The target is the Sigma 54 modulation protein / S30EA ribosomal protein from Alphaproteobacteria.

Target sequence: MQIQINTDHNIQGDDRVAEVCEQIVTDALAPISSRLTRVEVHIKDIRGPKGGEDIRATVEARPEGLRPYAAHHDATDIKVALRQAAKKLKQRLDAEFGKLASH

Starting minibinder sequence: DDDDLEDEIYTLVAHYVYDNPPRSYADFERSKRNLIDEYRREHPDLDEDRFDRFKRRVSDAFDMYMNRFFRRLRRQ

Computed backbone of the complex, before any changes:
């Protein structure tokens, strides 16, 4: 499973952020990682003039031989946003893999 | 409900880019327009507020890929 981390240009500490994001995705997708060829993460600062949930994490996974699936989550913290996005994506992929395994 | 729709939009855009990798800015705009038109045809009863949100999310998703593809990436 190849992981690519893409962060918005105004997110500081980018090397450390990339390492943390890679670990979060690896942990969340570990049970199905042998079935995935690529995972891409996009971390975006979506803060408007008014605060709130200002980080969007989008995770896209490409199952071997299948089209990609994606999920997102908005939160105030990068780790929370990414963990929740990866959790939703894993749930979606479990459902899709379950459909394929039906006998 | 609305979270499920947004995830499906990101997935739908990912499918379009996977199936038809854009080679130019014009290709991205064409794919965006085609996806929006197809979705409207498949969902004729969709109210205008939901359709406007769909169009915005589609645009956001394509912009994400376009920025990665044709502009500087955030990190090395």
């Amino acid at each position: 499973m190849q992981i690519q981390i893409n962060t918005d240009h105004n997110i500081q500490g980018d090397d450390r952020v990339a390492e943390v994001c890679e670990q979060i995705v690896t942990d969340a997708l570990a049970p199905i990682s042998s079935r995935l060829t690529r995972v891409e993460v996009h971390i975006k600062d979506i803060r408007g003039p008014k605060g709130g949930e200002d980080i969007r994490a989008t995770v896209e996974a490409r199952p071997e031989g299948l089209r990609p699936y994606a999920a997102h989550h908005d939160a105030t913290d990068i780790k929370v946003a990414l963990r929740q996005a990866a959790k939703k994506l894993k749930q979606r992929l479990d459902a899709e893999f379950g459909k394929l395994a039906s006998h | 409900d609305d979270d499920d729709l947004e995830d499906e939009i990101y997935t739908l855009v990912a499918h379009y880019v996977y199936d038809n990798p854009p080679r130019s800015y014009a290709d991205f705009e064409r794919s965006k327009r085609n996806l929006i038109d197809e979705y409207r045809r498949e969902h004729p009863d969709l109210d205008e507020d939901r359709f406007d949100r769909f169009k915005r999310r589609v645009s956001d998703a394509f912009d994400m890929y376009m920025n990665r593809f044709f502009r500087r990436l955030r990190r090395q």

All structures, and the effects of all substitutions, are inferred from computational predictions rather than measured.

## Variant 1: H15M and R68L

With H15M in helix 1 and R68L in helix 3, the binder comes out behind the starting design in the prediction. Its H15 lies against target R67 and P68 and hydrogen-bonds to the P68 backbone, while its R68 forms a salt bridge with target E40. Neither hydrophobic replacement can supply those polar interactions, which may explain why the variant has no reliably modelled binding position.

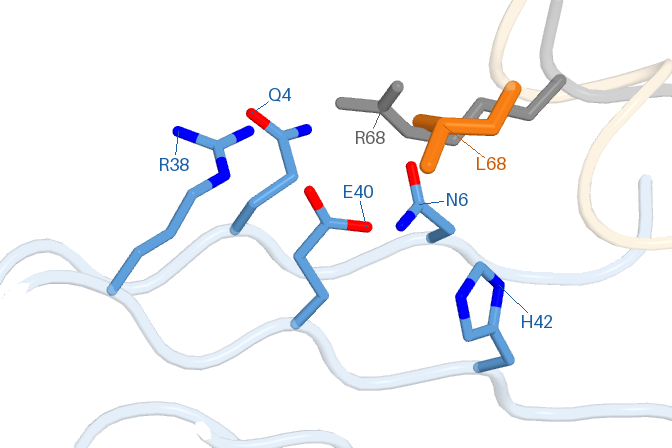
R68L near target Q4, N6, R38, E40 and H42, with the old side chain in gray, the new one in orange and target residues in blue. Dashes in these pictures mark polar contacts in a single prediction; the text counts only contacts that most of the models share.

## Variant 2: T11W and R57Q

Predicted affinity is lower when T11W in helix 1 accompanies R57Q in helix 3. Binder T11 rests on target Y69 and hydrogen-bonds to the backbone of A70, whereas binder R57 has no consistent partner. The new complex is uncertain, but a bulky indole in place of a small hydrogen-bonding side chain is the likelier cause.

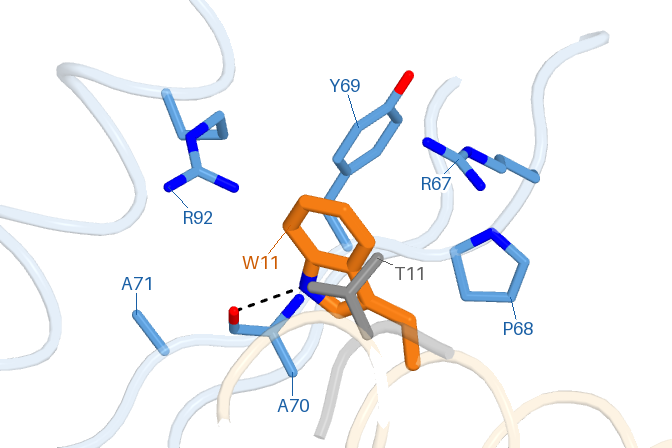
T11W beside target Y69, A70, A71 and R92.

## Variant 3: M64Y

The helix 3 substitution M64Y is expected to give a weaker binder. The methionine fits against H42 and T58 on the target's strands, and with tyrosine the binder cannot be placed with confidence. A flexible chain may adapt to this surface more easily than a rigid aromatic ring.

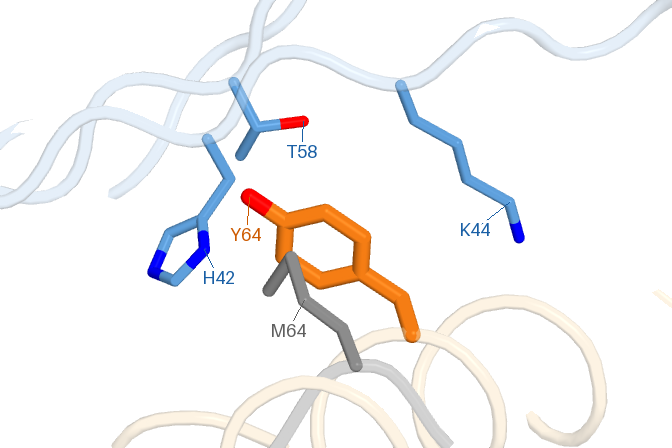
M64Y with target H42, K44 and T58.

## Variant 4: D19Y

D19Y, in helix 1, leaves predicted affinity about the same. The aspartate's salt bridge to target R67 gives way to tyrosine packing against that arginine. Arginine accepts both carboxylates and aromatic rings as partners, so one interaction plausibly compensates for the other. The substitution is not kept.

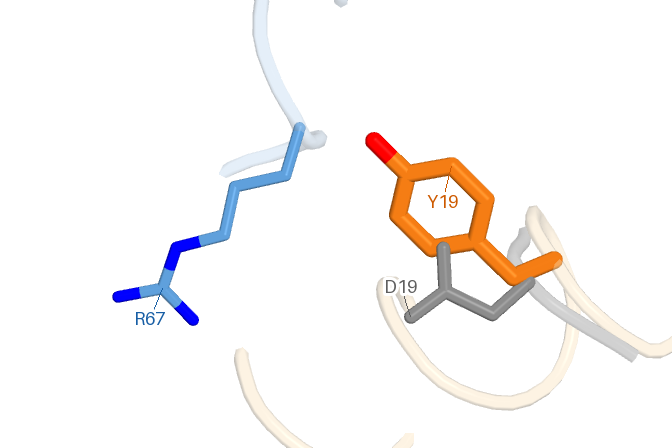
D19Y next to target R67.

## Variant 5: A14H and R68H

Two histidines, A14H in helix 1 and R68H in helix 3, put the variant behind the starting design in the prediction. Binder A14 sits against target E60 and P68, where a ring may not fit. Histidine is also usually neutral, making it a poor substitute for arginine opposite target E40. No dependable arrangement emerges to distinguish these explanations.

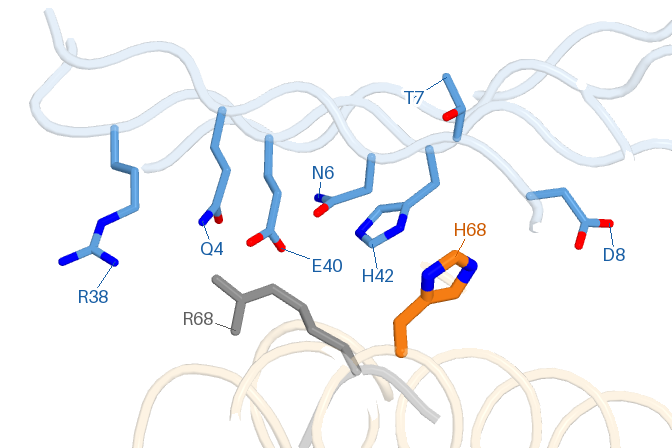
R68H among target N6, R38, E40 and H42.

## Variant 6: H15R and R68E

Predicted affinity is far higher with H15R in helix 1 and R68E in helix 3, and this becomes the best design so far. Binder R15 preserves the contacts with target R67 and P68, including the backbone hydrogen bond, and adds packing and a hydrogen bond to Y69. It does so despite the nearby positive charges of target R67 and R92.

Binder E68 now rests on target N6, giving up the E40 salt bridge and H42 contact but removing a positive charge from beside target R38. Binder A14 also loses touch with target P68. Longer reach at position 15 and reduced repulsion at 68 are both plausible benefits, though their shares cannot be separated.

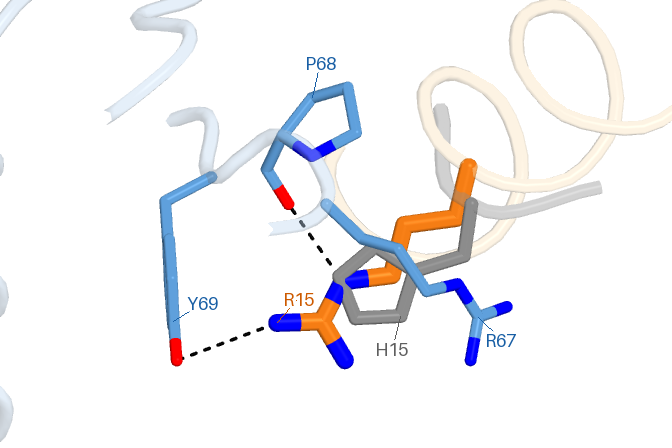
H15R alongside target R67, P68 and Y69.

## Variant 7: V17L and R71D

Adding V17L in helix 1 and R71D in helix 3 brings the design out ahead in the prediction, and both are carried forward. Binder R71 only grazes target T7 and H9, and neither new residue engages the target consistently.

The effect appears indirect. Binder D3 gains contact with target H72, binder E6 trades its hydrogen bond to H72 for a salt bridge with target R56, and binder T11 hydrogen-bonds to target R92. Binder M64 leaves target T58, and binder R72 no longer lies near the like charge of target R38.

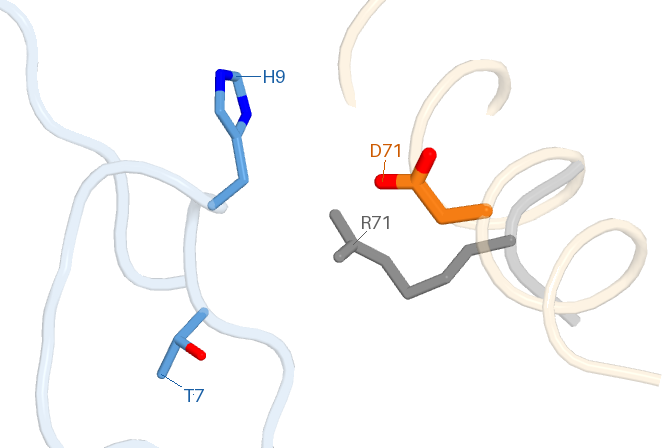
R71D near target T7 and H9.

## Variant 8: D7W and R15Y

The variant with D7W and R15Y, both in helix 1, is expected to be a far weaker binder. In the best design so far, D7 hydrogen-bonds to the backbone and side chain of target H72 and pairs with the charge of K88. Binder R15 bonds to the backbone of target P68. Large rings probably cannot reproduce this polar network, although the new complex is too uncertain to show what replaces it.

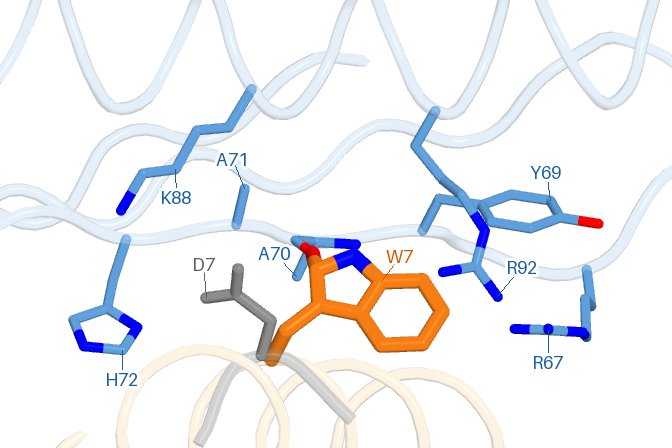
D7W with target A71, H72, K88 and R92.

## Variant 9: D27E

D27E, in helix 2, comes out behind in the prediction. The substitution keeps the charge and adds a methylene group, and neither side chain has a steady partner on the target. The contacts do not explain this result.

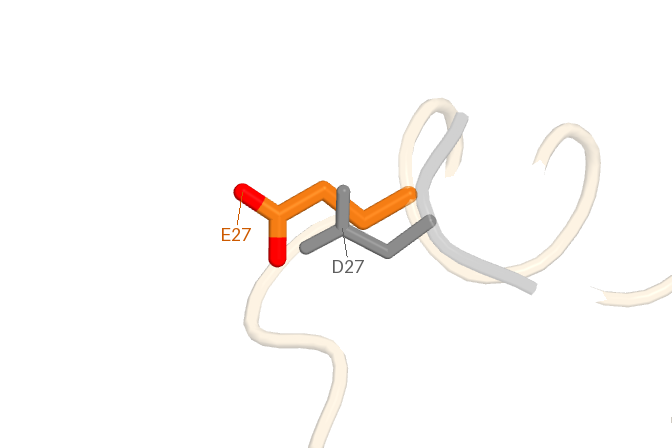
D27E, with no target residue close enough to draw.

## Variant 10: E68R and R72G

Together, E68R and R72G in helix 3 lower predicted affinity. In the best design so far, E68 has come to touch both target N6 and H42, with a hydrogen bond to H42. Arginine exchanges that bond for one to target Q4 and recovers the E40 salt bridge, but again approaches target R38. Glycine removes binder R72's hydrogen bond to target N6 and may loosen the helix. These costs seem to outweigh the added contacts, including those regained by binder E6, M64 and Y65.

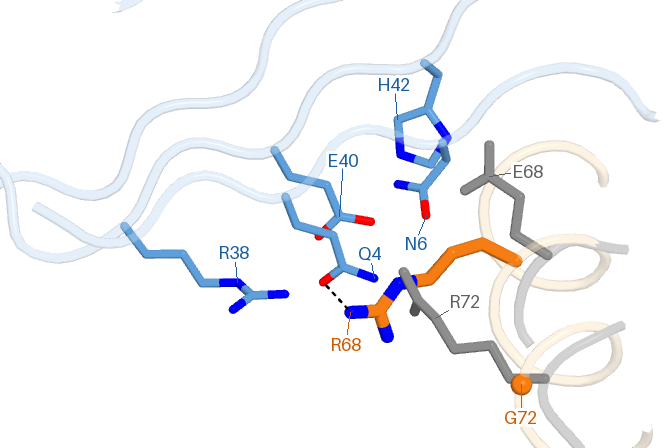
E68R and R72G facing target Q4, N6, R38, E40 and H42.

## Variant 11: Y18Q and E68Q

With Y18Q in helix 1 and E68Q in helix 3, the design falls far behind in the prediction. The ring of binder Y18 spans target R62, R67 and P68, whereas glutamine touches only P68. Binder Q68 stays against target N6 and H42 but lacks the hydrogen bond to H42. Either loss could matter, and renewed contact between binder M64 and target T58 does not appear to compensate.

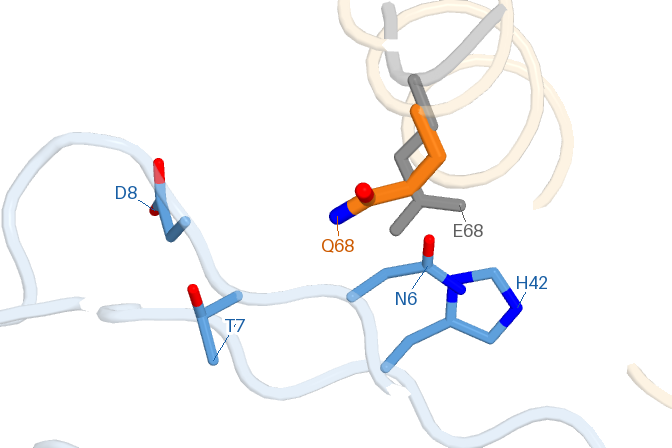
E68Q beside target N6, T7, D8 and H42.

## Variant 12: R72P

A weaker binder is expected from R72P in helix 3. The arginine's hydrogen bond to target N6 disappears, as does the one from binder T11 to target R92, while binder R74 moves against N6. Proline also lacks the backbone NH that a helix uses, so distortion may add to the cost of the missing side chain.

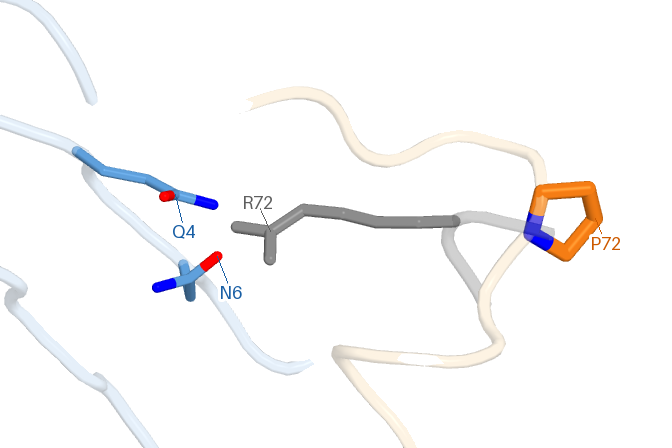
R72P near target Q4 and N6.

## Variant 13: D7S

D7S alone, in helix 1, makes predicted affinity far lower. Serine merely brushes target A70, losing the aspartate's packing on A71, hydrogen bonds to H72 and salt bridge with K88. Nearby, binder D3, E6 and T11 lose their respective links to target H72, R56 and R92, although binder T11 and M64 gain some packing. Since both serine and tryptophan variants fare poorly, the site seems to need the size and charge of aspartate.

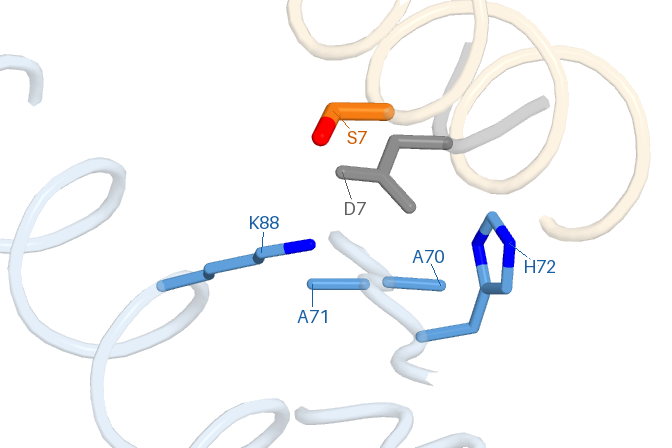
D7S with target A70, A71, H72 and K88.

## Variant 14: K32R and D37R

The helix 2 pair K32R and D37R comes out about level with the best design so far in the prediction, and is not retained. Neither position contacts the target steadily before or after, which probably explains why even a charge reversal is tolerated.

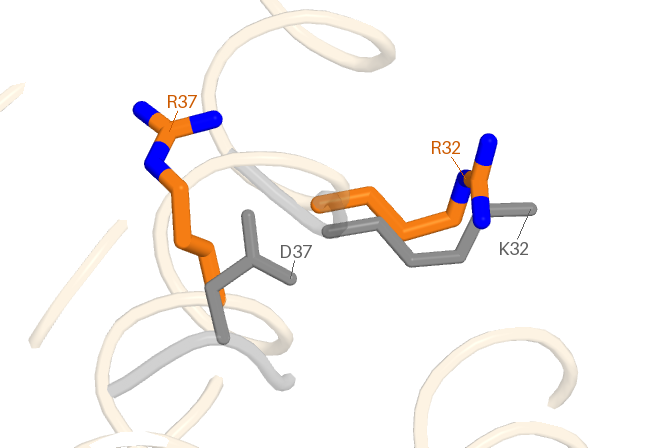
K32R and D37R, with no target residue within drawing range.

## Variant 15: E29D and H43N

Predicted affinity is essentially unchanged by E29D in helix 2 and H43N in a loop. Old and new side chains alike are polar and lie outside the interface, consistent with the neutral outcome. Neither substitution is carried forward.

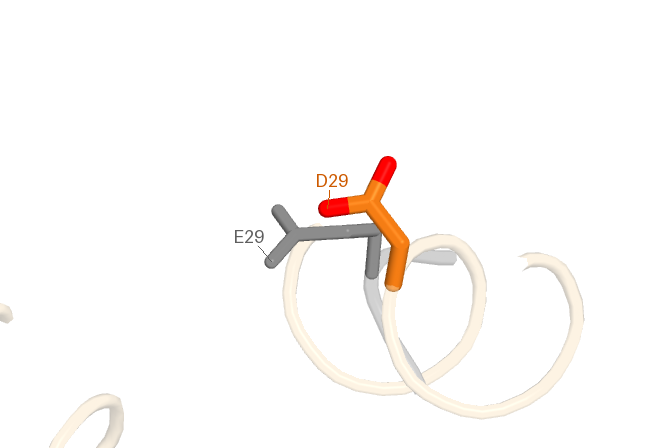
E29D, with no target residue near enough to appear.

## Variant 16: D19P and Y65R

Combining D19P in helix 1 with Y65R in helix 3 is expected to weaken binding. Binder Y65 touches target H42 and hydrogen-bonds to E60; arginine keeps the H42 contact and forms salt bridges with E40 and E60. Proline, however, abandons the salt bridge to target R67. Binder Y18 also shifts from target R67 to E40, and binder R15 leaves target Y69. Because D19Y gives up the same salt bridge without evident cost, disturbance of helix 1 is a more plausible cause, though Y65R may contribute.

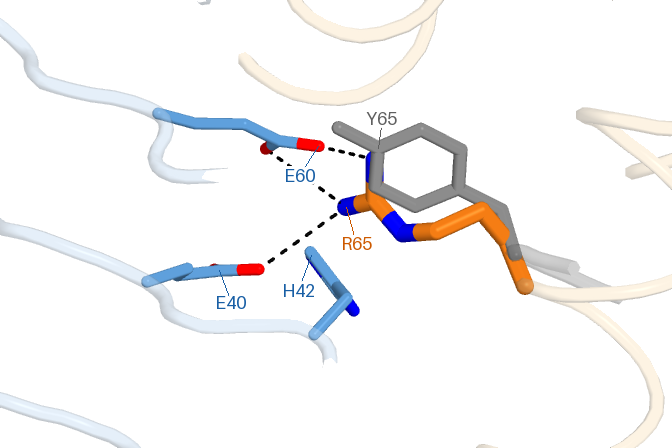
Y65R opposite target E40, H42 and E60.

## Variant 17: N20Q

N20Q, in the loop after helix 1, comes out ahead in the prediction and is kept. Neither amide contacts the target consistently. Elsewhere, target R92 loses its salt bridge with binder E8 and its hydrogen bond with binder T11, so the contacts offer no explanation for the gain.

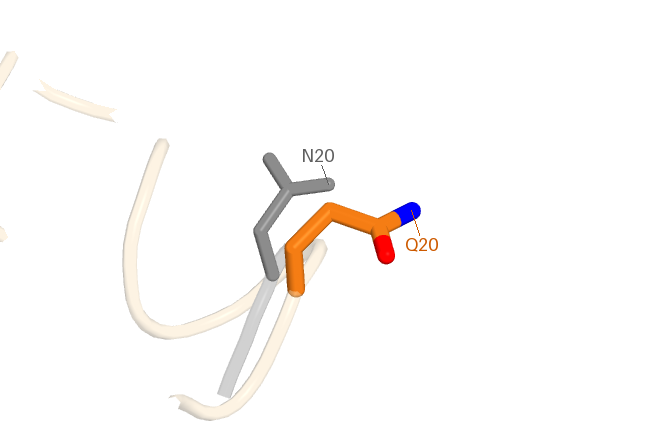
N20Q, with no target residue close enough to show.

## The final design

The best design overall carries H15R, V17L, N20Q, R68E and R71D. Its interface is modelled with confidence, and its predicted affinity is far higher than that of the starting design.

Final sequence: DDDDLEDEIYTLVARYLYDQPPRSYADFERSKRNLIDEYRREHPDLDEDRFDRFKRRVSDAFDMYMNEFFDRLRRQ

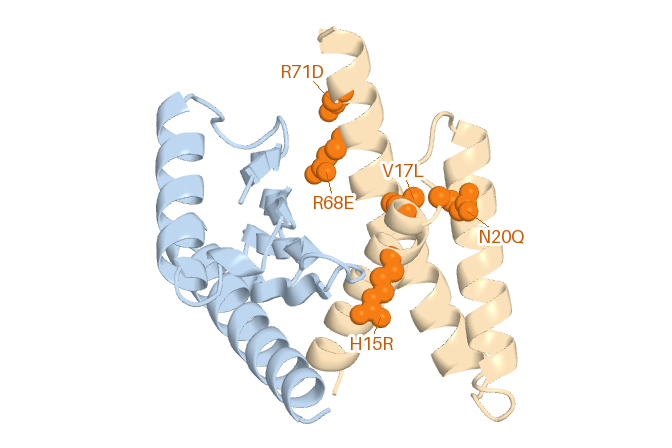
The whole final complex, with the target in pale blue, the binder in pale orange and side chains that differ from the start as orange spheres.

## What the target wants from a binder

The predictions favor a helix laid along target residues 67 to 72, with side chains that hydrogen-bond to their backbone. The clearest requirement is aspartate at binder position 7, which engages target H72 and K88. Paired substitutions suggest a small polar residue at 11 for target A70, a small residue at 14, arginine at 15 for target P68, and an aromatic ring at 18 across target R62, R67 and P68. Binder E6 and Y10 meet target R56 and H72 but are untested, and position 19 accepts aspartate or tyrosine.

On helix 3, the predictions favor methionine over tyrosine at 64. The leading designs also have tyrosine at 65 for target E60, glutamate at 68 for target H42 and arginine at 72 for target N6, although no variant isolates position 65 or 68.

The predictions argue against bulky rings at binder positions 7, 11, 14 and 64, and against proline or glycine in the contacting helices. An added salt bridge does not ensure higher predicted affinity, particularly when it comes with a nearby like charge or the loss of other contacts. Positions away from the interface are often tolerant, but they can move the prediction in either direction.